Design review: a nanobody against a DUF503 domain-containing protein

The nanobody covers one face of a helix and the neighbouring stretch of strand on its target, a DUF503 domain-containing protein from Planctomycetota. This surface mixes charged side chains with a small hydrophobic patch. All structures and binding effects described here are predicted by computation, and none is measured in the laboratory.

Target sequence: MLKVGILQLHIEIPWAESLKDKRSVIKSIKDKTRRRFNVSISEFDNLDVPNGASLAIVMAGTDAKYILGALDKFRETMREWPEANLIDHQVEIL

Starting nanobody: EVQLVESGGGVVQPGGSLRLSCAASGFTDNDDIMAWYRQAAGIERELIASIAEFGTTLYVDSVKGRFTISRDNSENTMYLQMNSLRAEDTGLYYCARQDLDYPDEDYWGQGTLVTVSS

Co-folded model of the target and the binder:
Amino acid sequence: MLKVGILQLHIEIPWAESLKDKRSVIKSIKDKTRRRFNVSISEFDNLDVPNGASLAIVMAGTDAKYILGALDKFRETMREWPEANLIDHQVEIL
Amino acid sequence: EVQLVESGGGVVQPGGSLRLSCAASGFTDNDDIMAWYRQAAGIERELIASIAEFGTTLYVDSVKGRFTISRDNSENTMYLQMNSLRAEDTGLYYCARQDLDYPDEDYWGQGTLVTVSS
């Protein structure tokens, strides 16, 4: 049975003064995420805001509990991210 | 000697509240998913809420906004706060634990009965 996990993260980057500053942080997050997790990651909102971003993390699988655990571990790494502050999140599994 | 023990079930009027607890023992880490299932008479056991090690939660639609799952890793205890209870919430409530490294090794409690009747 196909399961799809969707994690939405809302972050801020209070020191960022330009979109270039933000994009550097977002690229670092995306690169590290893709190396450590079997997920797709994209910015989906606030693209023109230099000190904030909304990220979508999507994971396909067959086991909703496993997906929840993986997204939970990813969210915890974002809470500890040195260059960005996690503000809010939403999770659903379809 | 792994053990999950539920408590907090009882009889309550519609609209009332109950808080269930699940005490876990014999586990050496918190790298797990904890969950509440319920079983009404004549129906298969159904998942209602899950919580992962770092607090990410998932709810089925029928309980969203009424039930809140939480966990205290320092006490190895999971909770289910049930508000705005309805007659259809009546059933036997089980806690469950799934190990993320060995996902086919689920553990179950014995269940605690919740009865919502007017």

Residues are numbered sequentially along each chain, without an antibody numbering scheme. In the starting model, the binder's CDR2 loop lies against target L68 and D72 on the helix and reaches V91 and I93 on the strand. CDR1 meets target K65, L68 and K73, while CDR3 sits beside K65. Each step makes one change to the binder and is compared with the current lead, the best design up to that point.

1. L58E puts a carboxylate in place of a CDR2 leucine that rests against target L68 and I93. Predicted affinity decreases sharply, and the starting design remains the current lead. The variant cannot be placed reliably on the target, so its contacts are unknown. A charge is probably a poor substitute for leucine between two hydrophobic side chains.

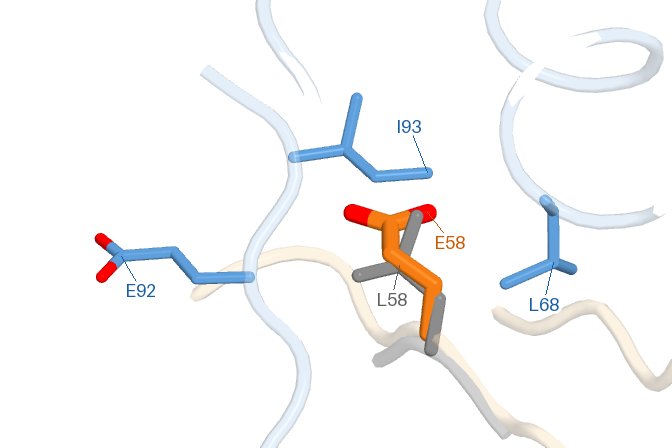
L58E near target L68, E92 and I93, with the old side chain in gray, the new one in orange and target residues in blue. Throughout, dashed lines are the polar contacts of just the one model drawn; only those that persist from model to model count as bonds in the text.

2. Q98L replaces a CDR3 glutamine that lies against target K65. The result is a predicted loss, so glutamine stays. No dependable model of the complex emerges, but a purely hydrophobic side chain may be less suitable than a polar one beside the lysine's charged tip.

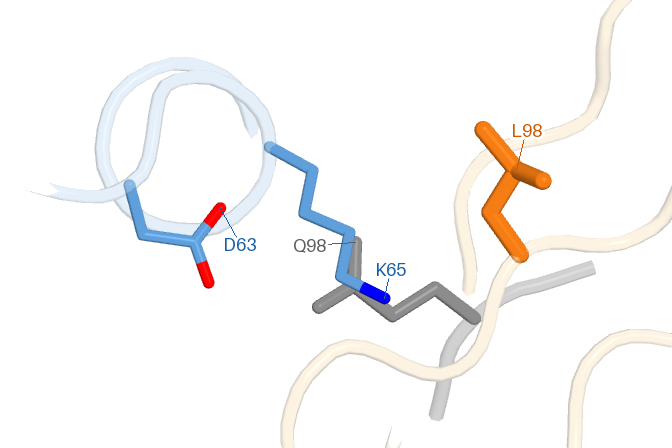
Q98L with target D63 and K65.

3. S50Y introduces an aromatic ring at a CDR2 serine that only grazes target L68. Predicted affinity is essentially unchanged, and the change is not kept. The tyrosine lies against target K65 and L68, so there appears to be room for it, but the added contact brings no evident benefit.

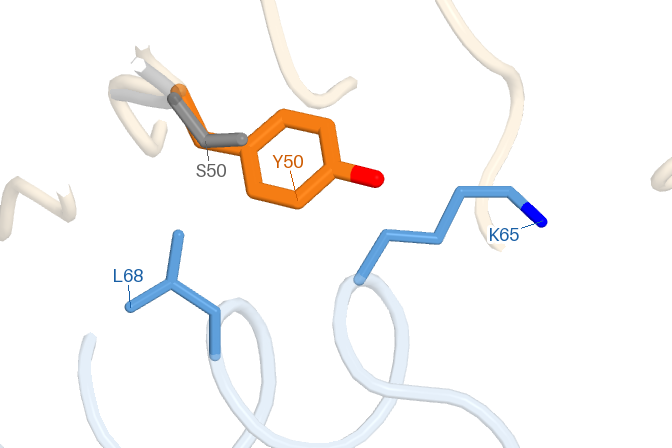
S50Y beside target K65 and L68.

4. T57S removes a methyl group from a CDR2 threonine in marginal contact with target V91. The predicted effect is positive, and this variant becomes the current lead. Serine touches V91 just as lightly, so the contacts do not explain the gain. A smaller, unbranched residue may help the loop settle between binder T56 and L58.

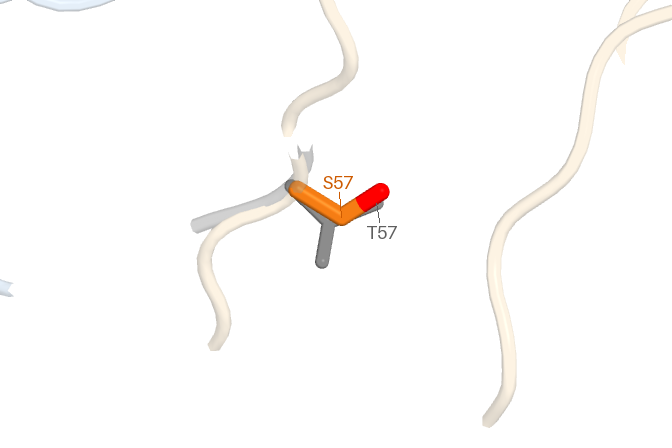
T57S, with no target residue close enough to be drawn.

5. G55W places a bulky indole on a CDR2 glycine whose backbone forms a hydrogen bond with target D72. A large predicted loss follows, and glycine is retained. Modelling gives no trustworthy binding position for the variant. The loop probably runs too close to the helix to admit a side chain, or needs a backbone shape that glycine adopts most easily.

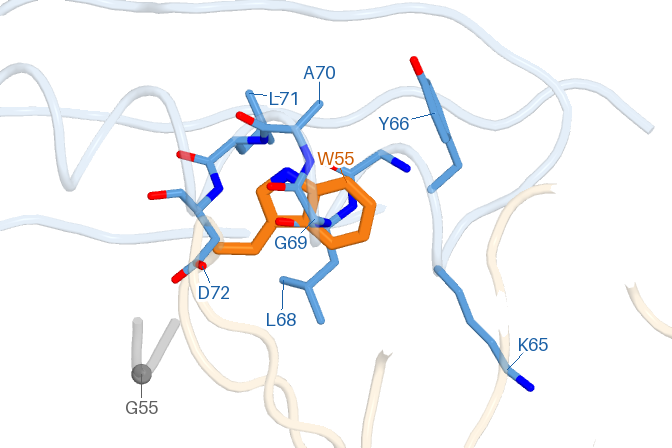
G55W laid onto the earlier design's pose, with target residues K65 through D72.

6. T56Y alters a CDR2 threonine that sits against target L68, D72 and V91 and hydrogen-bonds to D72 and R75, with a further backbone bond to D72. The predicted effect is neutral, and the current lead stands. Tyrosine keeps the backbone bond, extends its packing to target L7, L71, R75 and H89, and trades the side-chain hydrogen bonds for one to H89. Nearby contacts shift too: binder I33 moves from target L68 to G69, and binder Q98 leaves target K65. The gains and losses plausibly cancel.

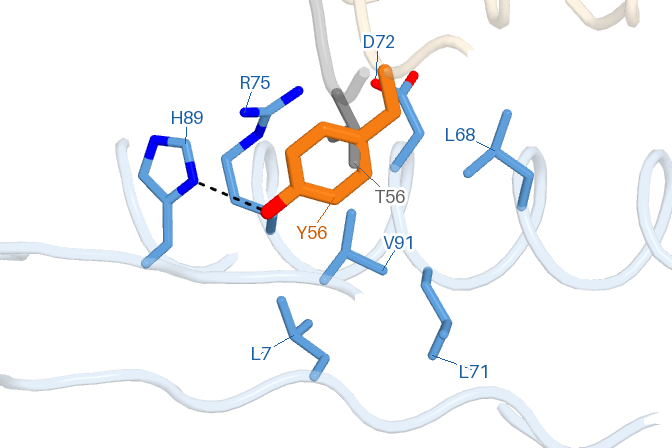
T56Y among target L7, L68, L71, D72, R75, H89 and V91.

7. G55V gives a compact, branched side chain to the glycine whose backbone bonds to target D72. Predicted affinity decreases greatly, so the change is dropped. As with tryptophan, the bound arrangement is uncertain. Similar results from such different sizes suggest that this turn has little tolerance for a side chain.

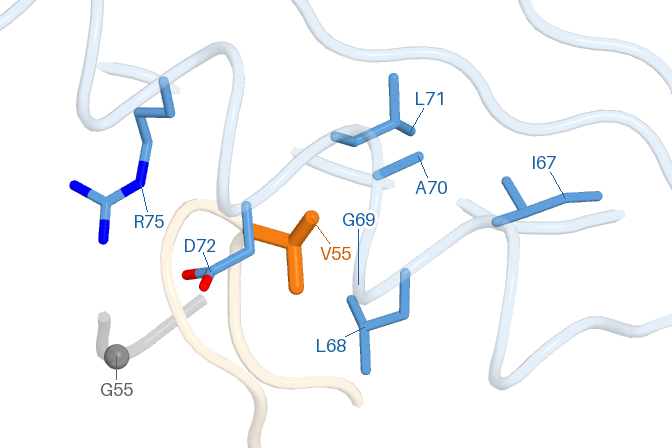
G55V laid onto the earlier design's pose, near target L68, G69, D72 and R75.

8. D106N neutralises a CDR3 aspartate that forms a salt bridge with target K65 in the starting model but only brushes it in the current lead. Predicted affinity stays about level, and aspartate is kept. The asparagine makes no consistent contact with the target, which suggests that this charge pair contributes little.

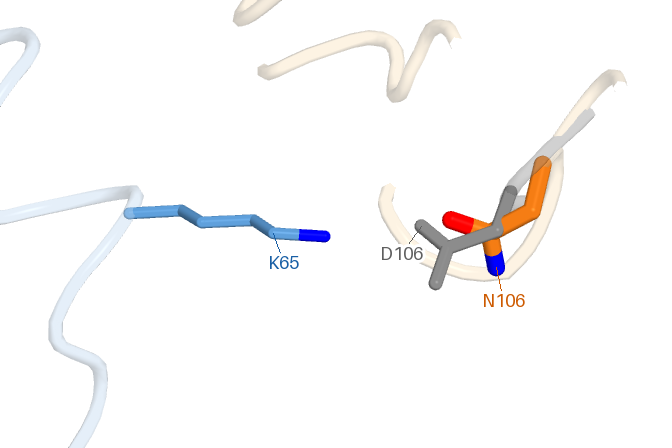
D106N with target K65.

9. L100H exchanges a CDR3 leucine that lightly touches target K65, Y66, G69 and K73. The predicted effect is negative, leaving the current lead in place. Histidine retains only a faint contact with target Y66. Binder A52 gains contact with target L68, but the salt bridge between binder D31 and target K73 disappears, which may account for the loss.

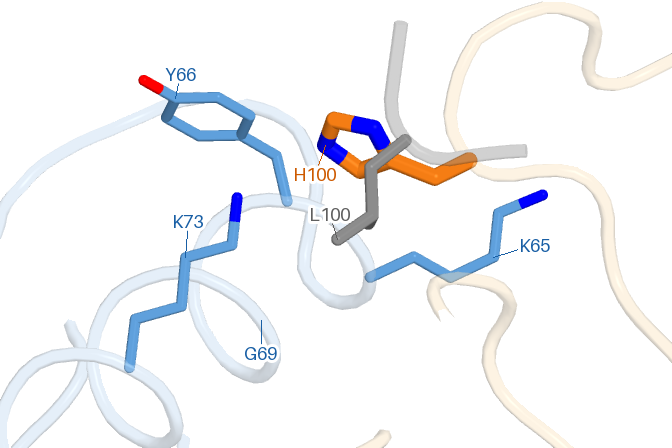
L100H near target K65, Y66, G69 and K73.

10. T56V swaps a hydroxyl for a methyl group on the threonine that hydrogen-bonds to target D72 and R75. The predicted loss is large, and threonine stays. Valine still contacts target L68, D72, R75 and V91 and keeps the backbone bond, but its side chain cannot form hydrogen bonds. Since tyrosine is tolerated and also finds a polar partner, a hydrogen-bonding group seems to matter more here than size.

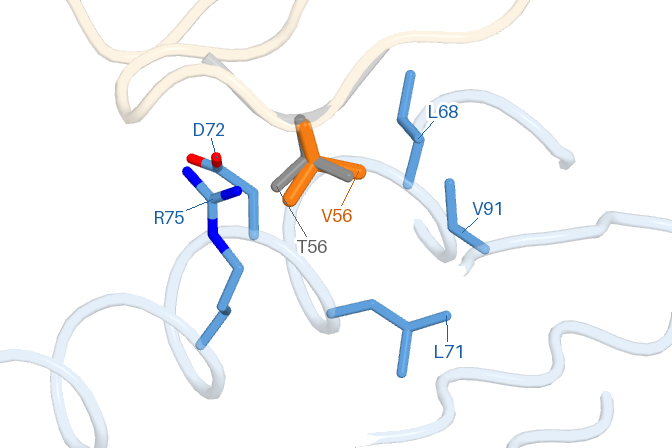
T56V with target L68, L71, D72, R75 and V91.

11. L58Y puts tyrosine in place of the leucine that spans target L68, V91 and I93 in the current lead. Predicted affinity decreases steeply, and the change is set aside. Tyrosine reaches only L68, giving up the strand, and binder T56 also loses its contact with L68. Taken with the glutamate result, this suggests that the patch prefers an aliphatic side chain of leucine's shape.

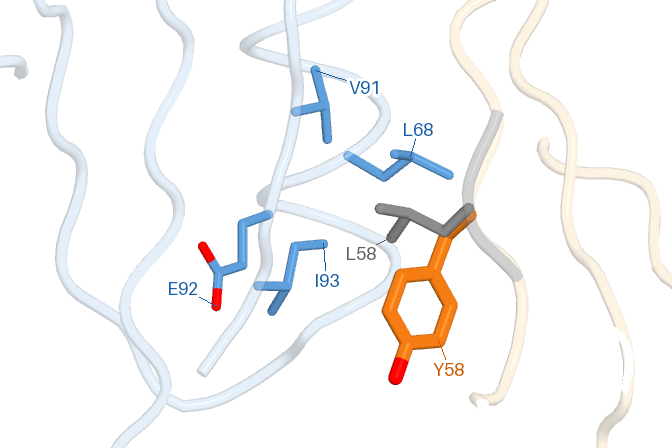
L58Y beside target L68, V91, E92 and I93.

12. Q98H replaces the glutamine that, in the current lead, both leans on target K65 and hydrogen-bonds to it. There is a predicted gain, and H98 joins S57 in the current lead. Histidine lies against K65 without the hydrogen bond, and binder L100 now settles against the same lysine. A flat, polar ring may cover the lysine's aliphatic stem while suiting its charged surroundings better than leucine does at position 98.

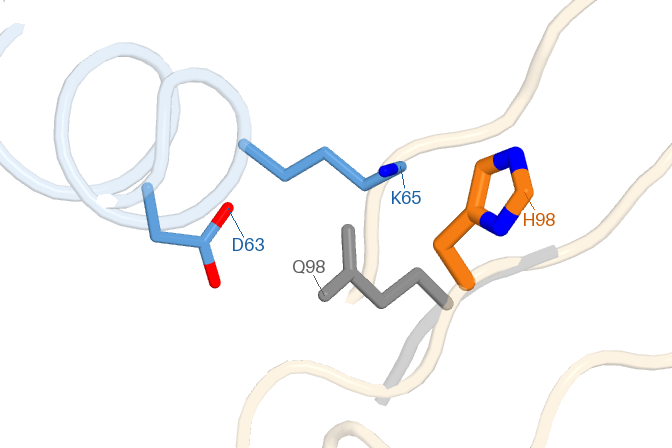
Q98H with target D63 and K65.

13. S57I brings a branched hydrophobic side chain to the serine that skims target V91. The predicted effect is strongly negative, so serine remains. Isoleucine makes the same marginal contact, leaving no direct explanation at the interface. The order of serine, then threonine, then isoleucine would fit a loop that is disturbed by added bulk or reduced polarity here.

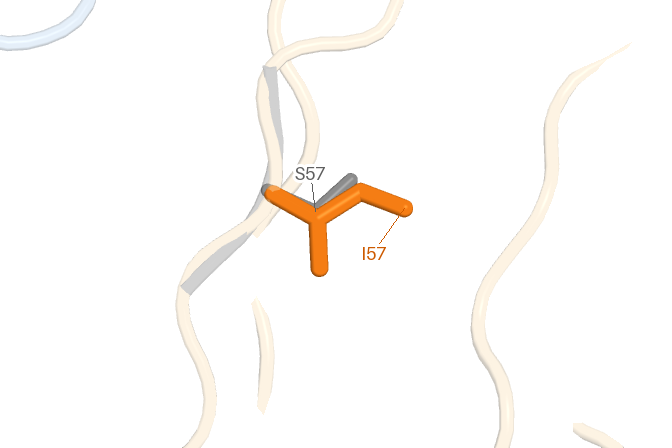
S57I, with no target residue near enough to appear.

14. A52E adds length and negative charge to a CDR2 alanine that sits against target D72. It produces a large predicted loss and is not carried forward. The model does not settle on a reliable complex. Crowding is a likely cause, perhaps compounded by repulsion between the two carboxylates.

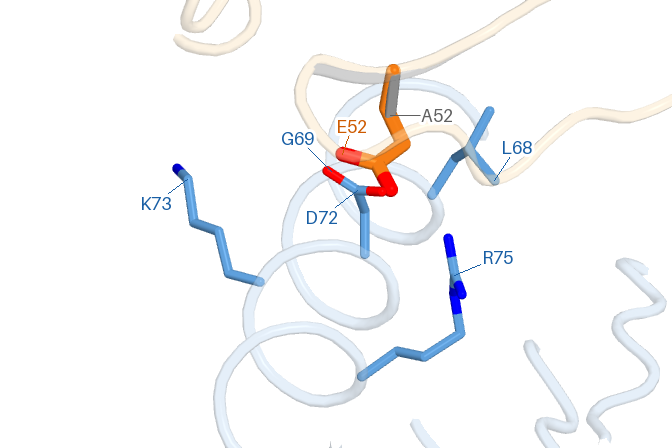
A52E laid onto the earlier design's pose, with target L68, G69, D72, K73 and R75.

15. A52V adds two methyl groups, and no charge, to the same alanine beside target D72. Predicted affinity again decreases sharply, and the current lead is unchanged. This variant also lacks a dependable bound structure. Because valine is neutral, limited space is the simpler explanation for both results.

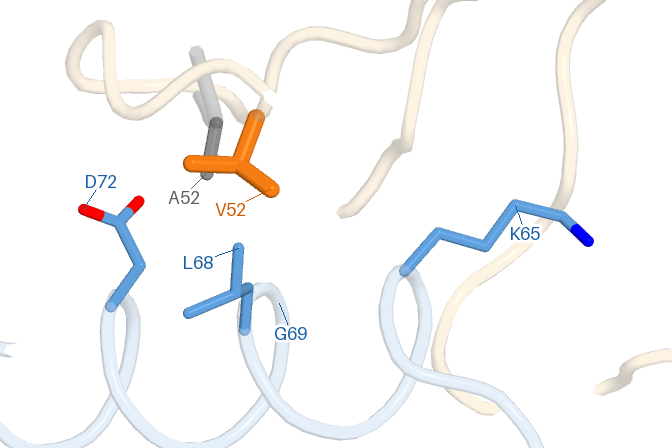
A52V near target K65, L68, G69 and D72.

16. A52M substitutes a long, flexible side chain for the alanine touching target D72. The outcome is a large predicted loss, so alanine is kept. Methionine contacts target K65, L68, G69 and D72, but binder T56 and L58 both lose target V91, and binder I33 loses target L68. Binder L58 picks up target A64 and K65 instead. The extra bulk appears to shift the binder away from the strand.

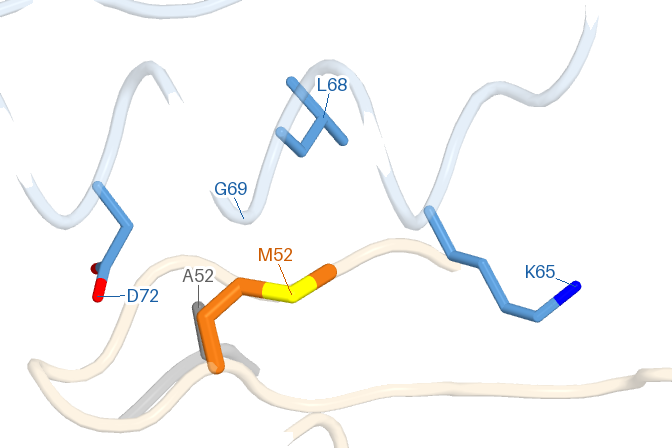
A52M near target K65, L68, G69 and D72.

17. Y102S removes the ring from a CDR3 tyrosine that has no persistent contact with the target. Predicted affinity increases, and the change enters the current lead. Serine has no persistent contact either, so the interface offers no explanation. An indirect effect on the shape of CDR3 is possible.

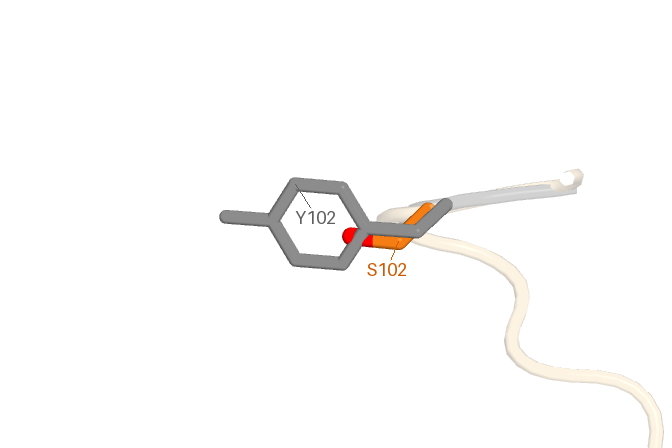
Y102S, with no target residue within drawing range.

The best design overall carries T57S, Q98H and Y102S. Its predicted gain over the starting nanobody is large, and its interface is modelled with confidence.

Final nanobody: EVQLVESGGGVVQPGGSLRLSCAASGFTDNDDIMAWYRQAAGIERELIASIAEFGTSLYVDSVKGRFTISRDNSENTMYLQMNSLRAEDTGLYYCARHDLDSPDEDYWGQGTLVTVSS

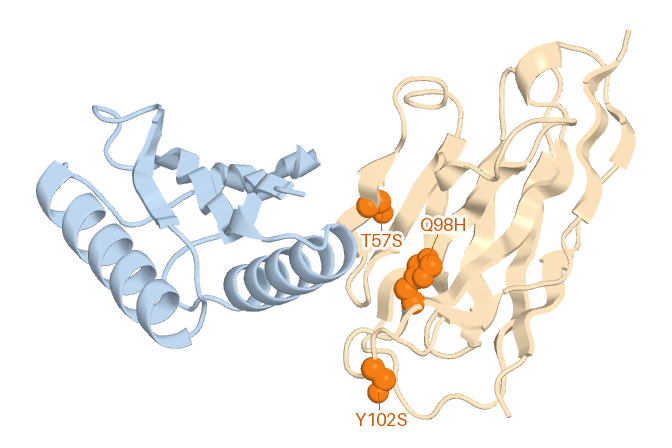
The whole final complex, with the target in pale blue, the binder in pale orange and the side chains that differ from the start as orange spheres.

The predictions favor a binder whose CDR2 fits closely around target D72. The backbone of binder residues E53 through T56 hydrogen-bonds to that aspartate, while binder F54 lies along target D72, K73 and E76. This fit appears to need alanine at binder position 52, glycine at 55 and a hydrogen-bonding side chain at 56, either threonine or tyrosine. Serine is the best residue tried at 57, and leucine at 58 bridges target L68 and the strand from V91 to I93.

Around this core, the predictions favor binder H98 and L100 against target K65, and serine over tyrosine at binder position 102. In CDR1, D31 pairs with target K73 and I33 covers target K65 and L68, although neither is varied here. The changes to avoid, as modelled, are added bulk at binder positions 52, 55 and 57, a charged or aromatic residue at 58, and a purely hydrophobic side chain at 56 or 98. Extra contact alone does not raise predicted affinity, so the priority is to preserve the hydrogen bonds to the helix together with the packing on the strand.